The target was a ribbon-helix-helix (RHH) domain-containing protein from Caudoviricetes.

Target sequence (residues cited without a prefix): MTPVKETKEYNRIFRKVLFQVLIDPTRGKLFKDLCDARGEKASAVLRELAYQYAETHADGEDYKDAESEDMRLMNKAQESRIANGFNWTKKCED

Starting antibody Fv (heavy chain H: and light chain L:, each numbered sequentially): VH: EVQLVESGGGLVQPGGSLRLSCVASGFTSSSLKDNWVRQAPGKGLEWLSYIRLSGDRTYYADSVKGRFTISRDNAKNSMYLQMNSLRAEDTAVYYCVRPGLSGSVSTGIALLVSWGQGTLVTVSS VL: DIVMTQSPLSLPVTPGEPASISCRSSQSLLLKTTQNLDWYLQKPGQSPQLLIYLASKRASGVPDRFSGSGSGTDFTLKISRVEAEDVGVYYCMQRYSGRTFGQGTRLEIK

In silico complex, binder last:
């Protein structure tokens, strides 16, 4: 099916990494409650913390290279969607 | 516990080549980035090159770009520096350097940097 | 390559007095909120050791008389009270684009 094929190709090119963590119940609840109070998704906060860890612990060049490569792969994946007739989605700019 | 041992230094004529080796001994884990640094007699430190764990990214200082090539063999826990077209100004002690893991998780990035003892390269007519 | 310039290159200090070493880069070392500047000390006859990372954070085991500050292109290492064991050559190093050491500052007891 065309939509399923186009989605599979995007995800093949821009393959996200999945991490799963178990957090202790009381600190986990505190974290979730803080996210809710601030209007933030817990997954988005964790993702930003992971990026901040990489930014801090890697050489600046390494983080810049990873960021640029992610943008290149995302643009390449979007171009694959457009070439297959899925053209209402623009390149990710953010 | 972990030690870095350089080898391959020696006397070579200008225009010659040498290959430096560095092997980690003892109990080790993979390094995210292997580095070469040199220090000419009585001079300061000069960073030369690094290679990432994946081997997909390398970087060279302008002073050695095009003449030196870094590589690594993760199975042997080793890194190498191929030095071609050597010049008198390449005379130095060459160090391999690895970022270490900190024992302090709370600081996050207080990496223990591991340096080898160095190997002397002399480029002389 | 990013050029790293230290001053002074030679720093004689009376024991117990403060010392200050300047490091300037040819371009900003700031990536988002992170300053890609570290300080190393090479004591006589030893390999270099990390003192300060991210411009201002002390490495494990480094005495609190050592402090780092600065941002962008201008960085400073300070020793509040110099001790005899602090003798050696101090290097700043950038890791924003490749890695580059400064020329070194030789700290001596006068």
């Amino acid at each position: 099916m065309t939509p399923v094929k186009e989605t599979k190709e995007y995800n093949r090119i821009f393959r996200k990494v999945l991490f799963q963590v178990l957090i202790d119940p009381t600190r986990g609840k505190l974290f979730k409650d803080l996210c809710d109070a601030r209007g933030e998704k817990a997954s988005a906060v964790l993702r930003e913390l992971a990026y901040q860890y990489a930014e801090t612990h890697a050489d600046g060049e390494d983080y810049k290279d990873a960021e640029s490569e992610d943008m290149r792969l995302m643009n390449k994946a979007q171009e694959s969607r457009i070439a297959n007739g899925f053209n209402w989605t623009k390149k990710c700019e953010d | 516990e972990v030690q870095l041992v350089e080898s391959g230094g020696g006397l070579v004529q200008p225009g010659g080549s040498l290959r430096l080796s560095c092997v980690a001994s003892g109990f080790t884990s993979s390094s995210l980035k292997d580095n070469w640094v040199r220090q000419a007699p009585g001079k300061g430190l000069e960073w030369l090159s690094y290679i990432r764990l994946s081997g997909d990214r390398t970087y060279y200082a302008d002073s050695v770009k095009g003449r030196f090539t870094i590589s690594r063999d993760n199975a042997k826990n080793s890194m190498y520096l191929q030095m071609n077209s050597l010049r008198a100004e390449d005379t130095a002690v060459y160090y391999c350097v690895r970022p270490g893991l900190s024992g302090s998780v709370s600081t996050g990035i207080a990496l223990l940097v591991s340096w080898g003892q160095g190997t002397l390269v002399t480029v002389s007519s | 390559d990013i050029v790293m310039t230290q001053s002074p290159l030679s720093l004689p200090v009376t024991p117990g007095e403060p010392a200050s070493i300047s490091c300037r880069s040819s371009q900003s070392l700031l990536l988002k909120t992170t300053q890609n500047l570290d300080w190393y000390l090479q004591k006589p006859g030893q390999s270099p050791q990390l003192l300060i990372y991210l411009a201002s954070k002390r490495a494990s085991g480094v005495p609190d008389r050592f402090s780092g500050s600065g941002s962008g292109t201008d960085f400073t290492l300070k020793i509040s009270r110099v001790e005899a064991e602090d003798v050696g050559v101090y290097y700043c190093m950038q890791r924003y684009s490749g890695r580059t050491f400064g020329q070194g500052t030789r700290l001596e007891i006068k």

All structures and all effects of substitutions were inferred from computational predictions, and none was measured.

Under H:Tyr50Lys + H:Gly108Ser + L:Lys32His + L:Arg99Asn, predicted affinity stayed about level, and the starting design was retained. H:Lys50 replaced a hydrogen bond to Glu61 with salt bridges to Asp59 and Glu61, and H:Lys33 also paired with Glu61. These gains may have offset the loss of two salt bridges, from L:Arg99 to Asp59 and from L:Lys32 to Glu67. L:His32 instead hydrogen-bonded to Glu67 and packed more broadly, while H:Ser108, like the glycine, only grazed His57.

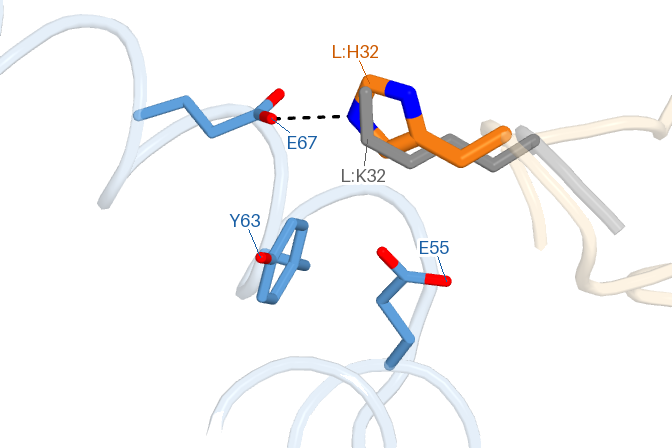
L:Lys32His beside Glu55, Tyr63 and Glu67, with the old side chain gray, the new one orange and target residues blue. Each close-up shows one of several predicted models, with close polar atoms joined by dashes; a bond that most other predictions lack is treated as absent in the text.

For L:Asn36Arg + L:Tyr96Trp, the predicted direction of binding was downward. L:Asn36 had hydrogen-bonded to the Gly60 backbone, and L:Tyr96 had rested against Lys64 while its backbone bonded to Glu61 and Lys64. The larger side chains may have fitted poorly, but the variant could not be placed reliably on the target.

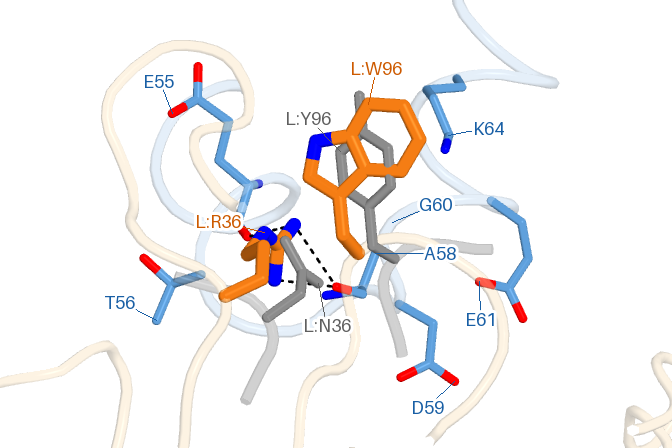
L:Asn36Arg + L:Tyr96Trp with target residues including Gly60, Glu61 and Lys64.

The L:Thr34Ala + L:Arg95Glu variant was expected to bind far more weakly than the starting design. L:Thr34 had hydrogen-bonded to Glu55, while L:Arg95 had lain against Asp59 and bonded to the backbone of Ala58 and Gly60. The new binding geometry was uncertain, but losing a hydroxyl and placing a carboxylate near Asp59 were both plausible penalties.

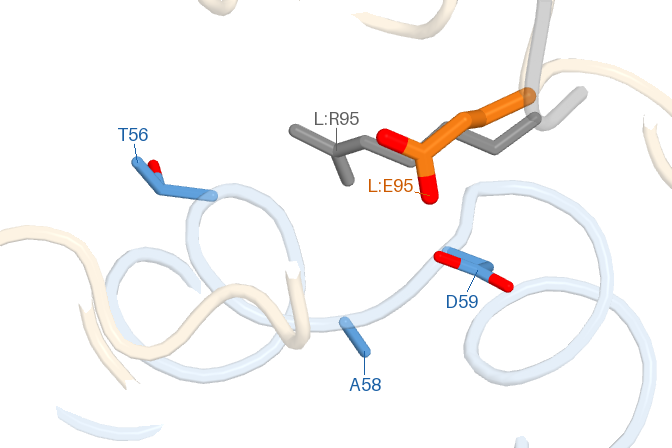
L:Arg95Glu superimposed on the earlier design's pose, near Thr56, Ala58 and Asp59.

With H:Gly108Gln + L:Arg95Val, computed affinity fell sharply. No dependable complex emerged. H:Gly108 had made only marginal contact with His57, and this second large loss on replacing L:Arg95 suggested that the arginine mattered at the Ala58–Asp59 loop, although neither variant isolated it.

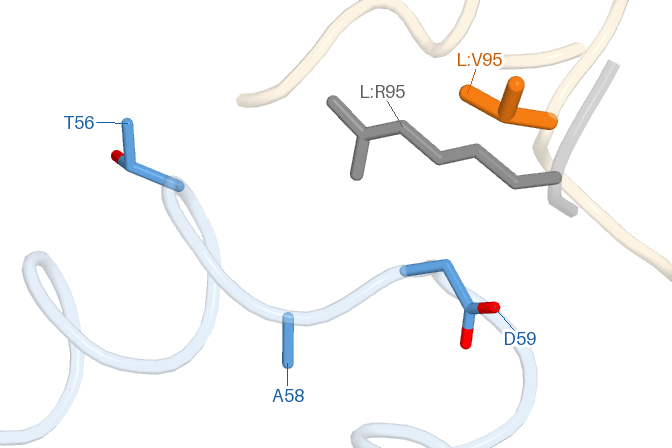
L:Arg95Val with Thr56, Ala58 and Asp59.

For L:Asn36Tyr + L:Tyr96Asp, modelled binding moved upward, making this the best design so far. L:Tyr36 exchanged the hydrogen bond to the Gly60 backbone for one to the Glu55 backbone and lay against Asp59 and Gly60. L:Asp96 preserved the backbone bonds at its position and replaced packing against Lys64 with a salt bridge. Elsewhere, H:Tyr50 gained packing against Glu61 and L:Leu31 lost it at Gly60. The reach of the aromatic ring, the new charge pair or both could have accounted for the gain.

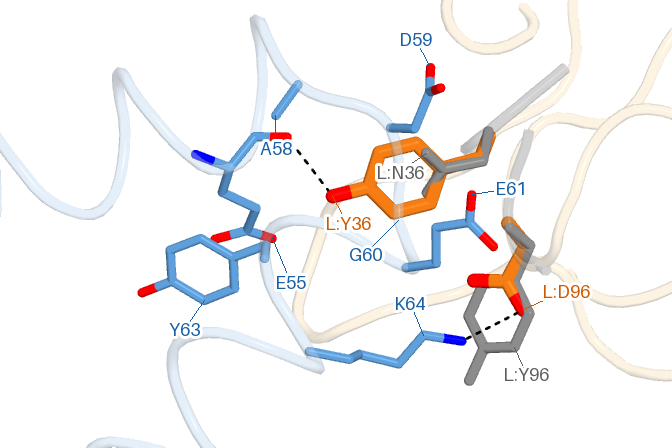
L:Asn36Tyr + L:Tyr96Asp with target residues including Glu55, Asp59, Gly60 and Lys64.

The H:Ile109Val + L:Leu54Tyr + L:Asp96Pro + L:Arg99Gln variant was expected to bind much more weakly than the best design so far. Its placement was unresolved. The substitutions removed the charges that had paired L:Asp96 with Lys64 and L:Arg99 with Asp59, and proline, lacking an amide hydrogen, may have disturbed backbone bonding. L:Leu54 had also rested on Thr56, whereas H:Ile109 had only brushed His57.

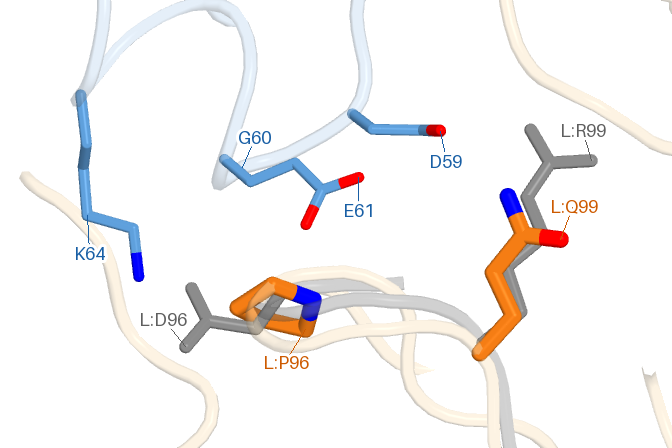
L:Asp96Pro + L:Arg99Gln overlaid on the earlier design's pose, with Asp59, Gly60, Glu61 and Lys64.

Under H:Leu101Phe + L:Thr33Val, predicted affinity declined. Neither H:Leu101 nor its replacement engaged the target consistently, and L:Val33 skimmed Glu55 as the threonine had. The contacts did not explain the decline.

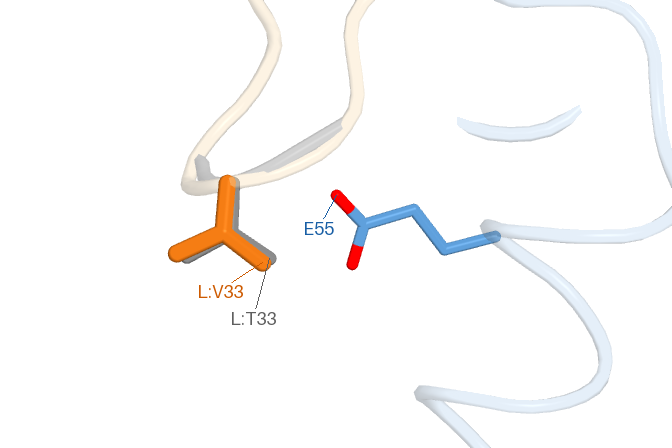
L:Thr33Val beside Glu55.

For H:Ala110Pro + L:Lys32Ala, predicted binding dropped steeply. H:Ala110 had rested against Ala58, and L:Lys32 had lain along Glu55 and paired with Glu67. No reliable geometry was obtained, but proline could have distorted the heavy-chain loop, and alanine removed a positive charge facing acidic residues.

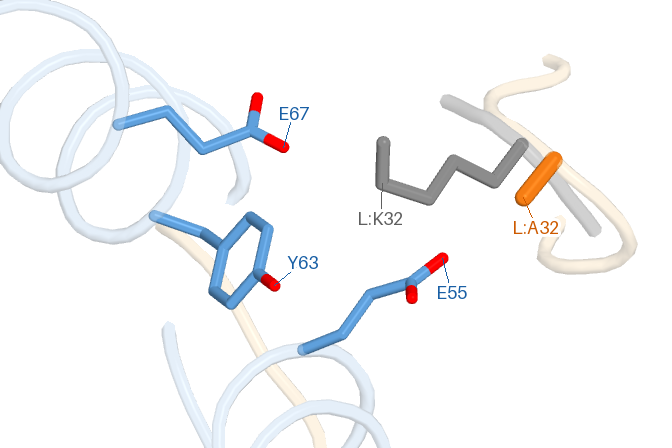
L:Lys32Ala superimposed on the earlier design's pose, with Glu55, Tyr63 and Glu67.

The H:Leu101Phe + L:Ser97Glu variant was expected to bind about as tightly as the best design so far and was not adopted. L:Ser97 had scarcely reached Glu61, whereas L:Glu97 formed a salt bridge with Lys64. H:Phe101 still lacked a stable contact. An added charge pair was thus insufficient in this combination.

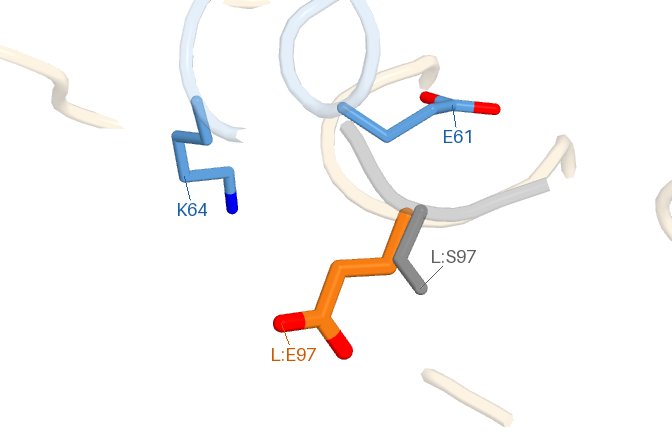
L:Ser97Glu with Glu61 and Lys64.

Under H:Tyr50Trp + H:Ala110Gly + L:Tyr36Ser + L:Gly98Asn, predicted affinity fell greatly. The replaced residues had contacted Glu61 (H:Tyr50 and L:Gly98), Ala58 (H:Ala110) and Glu55, Asp59 and Gly60 (L:Tyr36). Serine was probably too short to replace the ring, but the complex was too uncertain to assign a cause.

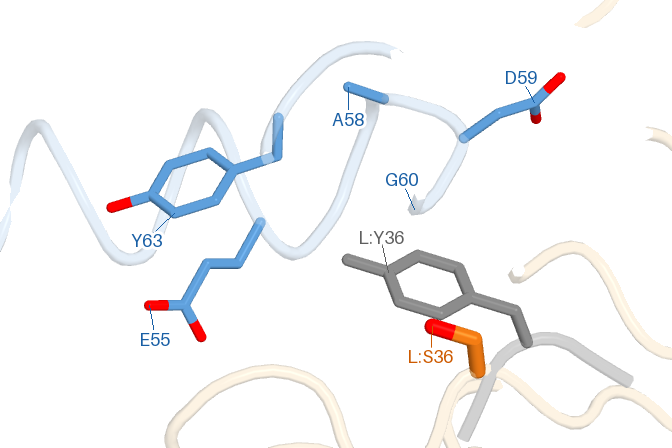
L:Tyr36Ser with target residues including Glu55, Asp59 and Gly60.

For H:Ile109Glu + L:Thr34Trp, modelled binding moved downward. L:Trp34 kept a hydrogen bond to Glu55 and extended its packing to Thr56, L:Leu31 regained Gly60, and H:Glu109 lost a faint contact with His57. Added bulk, or another negative charge near an acidic surface, may have outweighed the extra packing.

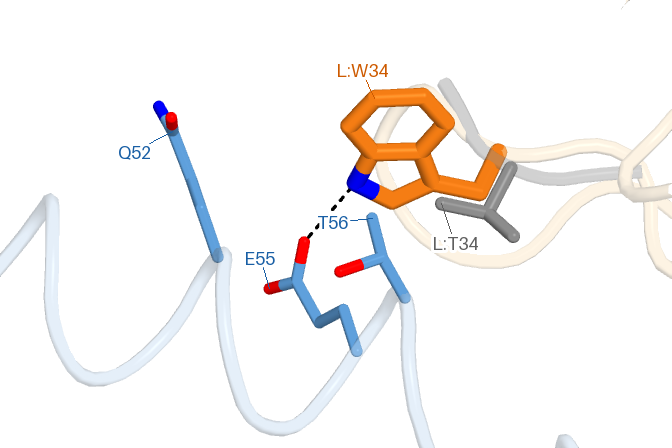
L:Thr34Trp with Gln52, Glu55 and Thr56.

The H:Tyr50Trp + L:Leu31Phe variant was expected roughly to match the best design so far in affinity and was not retained. H:Trp50 stayed against Glu61 without the hydrogen bond, and L:Phe31 added Glu55 to its contacts with Tyr63 and Lys64. Other changes appeared to cancel: H:Lys33 reached Glu61 and H:Leu101 reached His57, but L:Lys32 no longer packed against Glu55 and L:Asp96 lost its backbone bond to Lys64.

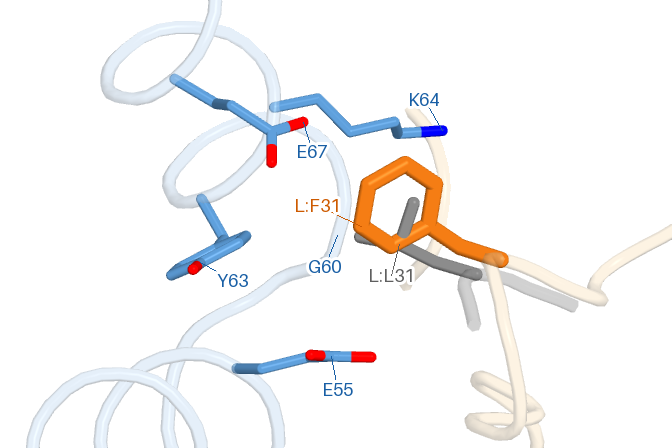
L:Leu31Phe with target residues including Glu55, Tyr63 and Lys64.

Under H:Tyr50Trp + H:Leu101Phe + L:Thr33Val + L:Ser97Glu, predicted affinity rose, and all four were carried forward. H:Trp50 maintained packing and hydrogen bonding with Glu61. At previously marginal positions, H:Phe101 met His57, the L:Val33 backbone bonded to Glu55 and L:Glu97 paired with Lys64. H:Lys33 and H:Arg52 engaged the acidic patch of Asp59, Glu61 and Asp62 further, although L:Lys32 lost its bridge to Glu67 and L:Asp96 its backbone bond to Lys64. Each substitution had appeared earlier without a gain, suggesting a dependence on context.

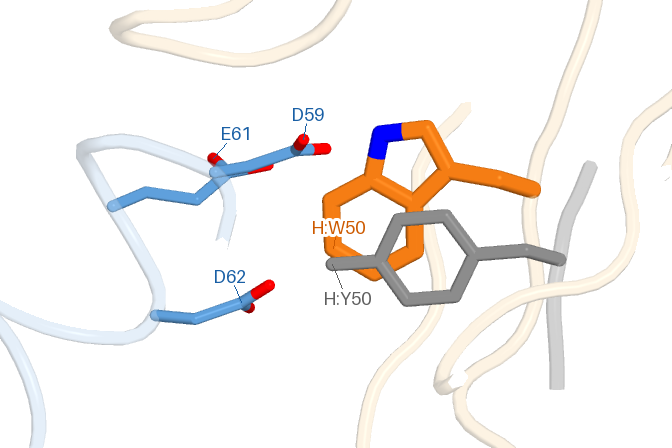
H:Tyr50Trp with Asp59, Glu61 and Asp62.

For L:Leu31Ile + L:Lys32His, computed binding moved sharply downward. L:Ile31 kept Lys64 but traded Glu55 and Tyr63 for Gly60. L:His32 gave up the lysine's salt bridge, by then with Glu48, for a hydrogen bond to Glu67, and L:Val33 lost its bond to Glu55. Altered branching and reduced charge may together have loosened this loop.

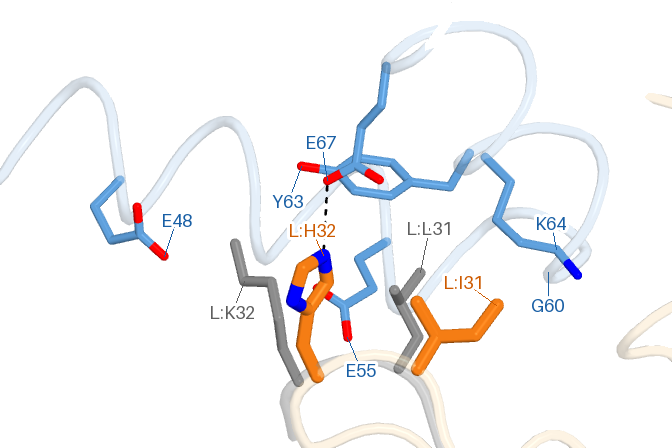
L:Leu31Ile + L:Lys32His with target residues including Glu48, Glu55, Tyr63 and Glu67.

The H:Arg52Lys + L:Thr34Val variant was expected to bind far more weakly. H:Arg52 had bridged Asp62 and Asp65, whereas lysine reached only Asp62. L:Val34 still touched Glu55, but the hydrogen bonds from this position and L:Val33 disappeared, as did the bridge from L:Lys32 to Glu48. The broad guanidinium group and the hydroxyl plausibly supplied bonding that similar shapes could not.

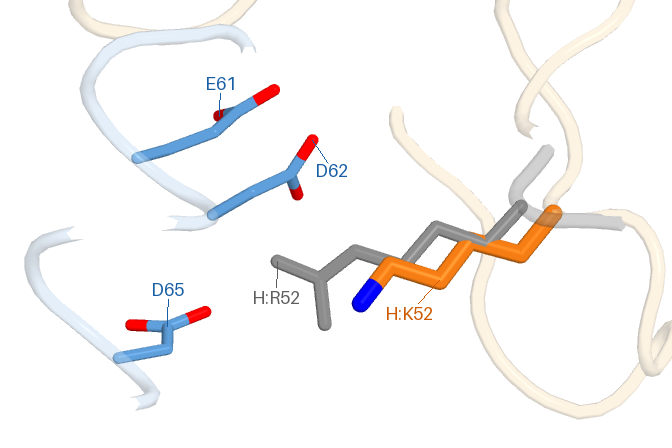
H:Arg52Lys with Glu61, Asp62 and Asp65.

With H:Leu112Glu + L:Lys32Arg, predicted affinity increased, and both were kept. L:Arg32 retained the bridge to Glu48 and turned packing against Glu55 into a salt bridge, while L:Val33 gained contact with Gln52. Neither H:Leu112 nor H:Glu112 held a target contact, so the arginine was the likelier contributor, though it was not isolated.

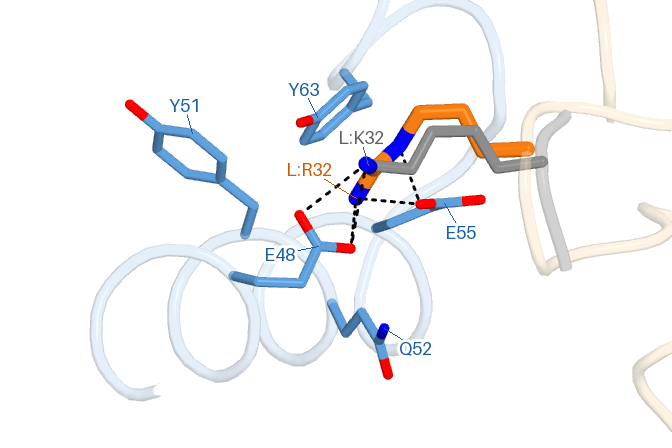
L:Lys32Arg with target residues including Glu48, Gln52 and Glu55.

For H:Arg52Asn + L:Tyr36Met, modelled binding dropped steeply. The short, neutral H:Asn52 lost Asp62 and Asp65, and L:Met36 kept Asp59 but neither Gly60 nor the bond to the Glu55 backbone. New contacts, including a bridge from H:Arg57 to Asp62, apparently did not compensate.

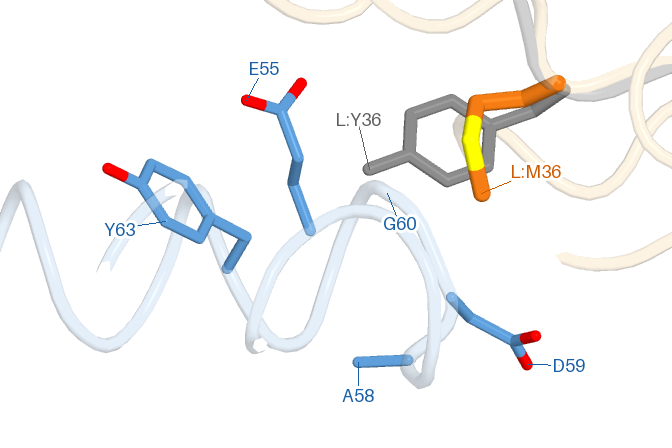
L:Tyr36Met with target residues including Glu55, Asp59 and Gly60.

The best design overall carried H:Tyr50Trp + H:Leu101Phe + H:Leu112Glu + L:Lys32Arg + L:Thr33Val + L:Asn36Tyr + L:Tyr96Asp + L:Ser97Glu. It was predicted to bind far better than the starting design, with moderate confidence in its interface.

Final sequence: VH: EVQLVESGGGLVQPGGSLRLSCVASGFTSSSLKDNWVRQAPGKGLEWLSWIRLSGDRTYYADSVKGRFTISRDNAKNSMYLQMNSLRAEDTAVYYCVRPGFSGSVSTGIALEVSWGQGTLVTVSS VL: DIVMTQSPLSLPVTPGEPASISCRSSQSLLLRVTQYLDWYLQKPGQSPQLLIYLASKRASGVPDRFSGSGSGTDFTLKISRVEAEDVGVYYCMQRDEGRTFGQGTRLEIK

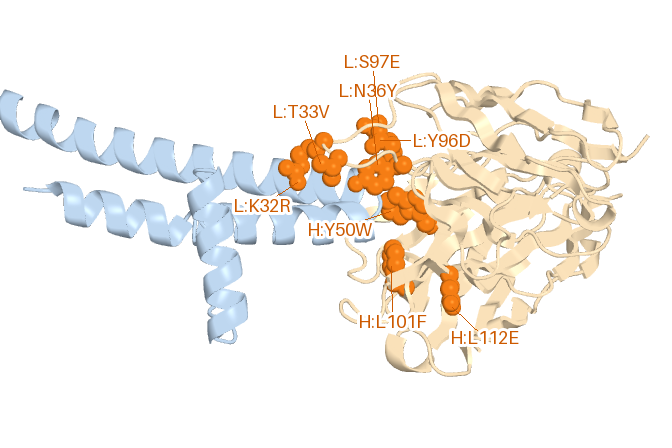
The final complex, with the target pale blue, the binder pale orange and side chains differing from the start as orange spheres.

The predictions favored positive side chains facing the target's acidic residues: L:Arg32 at Glu48 and Glu55, H:Arg52 at Asp62 and Asp65, and H:Lys33, L:Arg95 and L:Arg99 around Asp59. Acidic L:Asp96 and L:Glu97 suited Lys64. Hydroxyl-bearing L:Thr34 and L:Tyr36 bonded to Glu55, L:Leu31 supplied packing, and aromatic H:Trp50 and H:Phe101 covered Glu61 and His57 in the favored combination. Although no substitution was tested alone, the predictions disfavored variants that replaced L:Arg95, H:Arg52, L:Thr34 or L:Tyr36, or put proline in place of L:Asp96 or H:Ala110.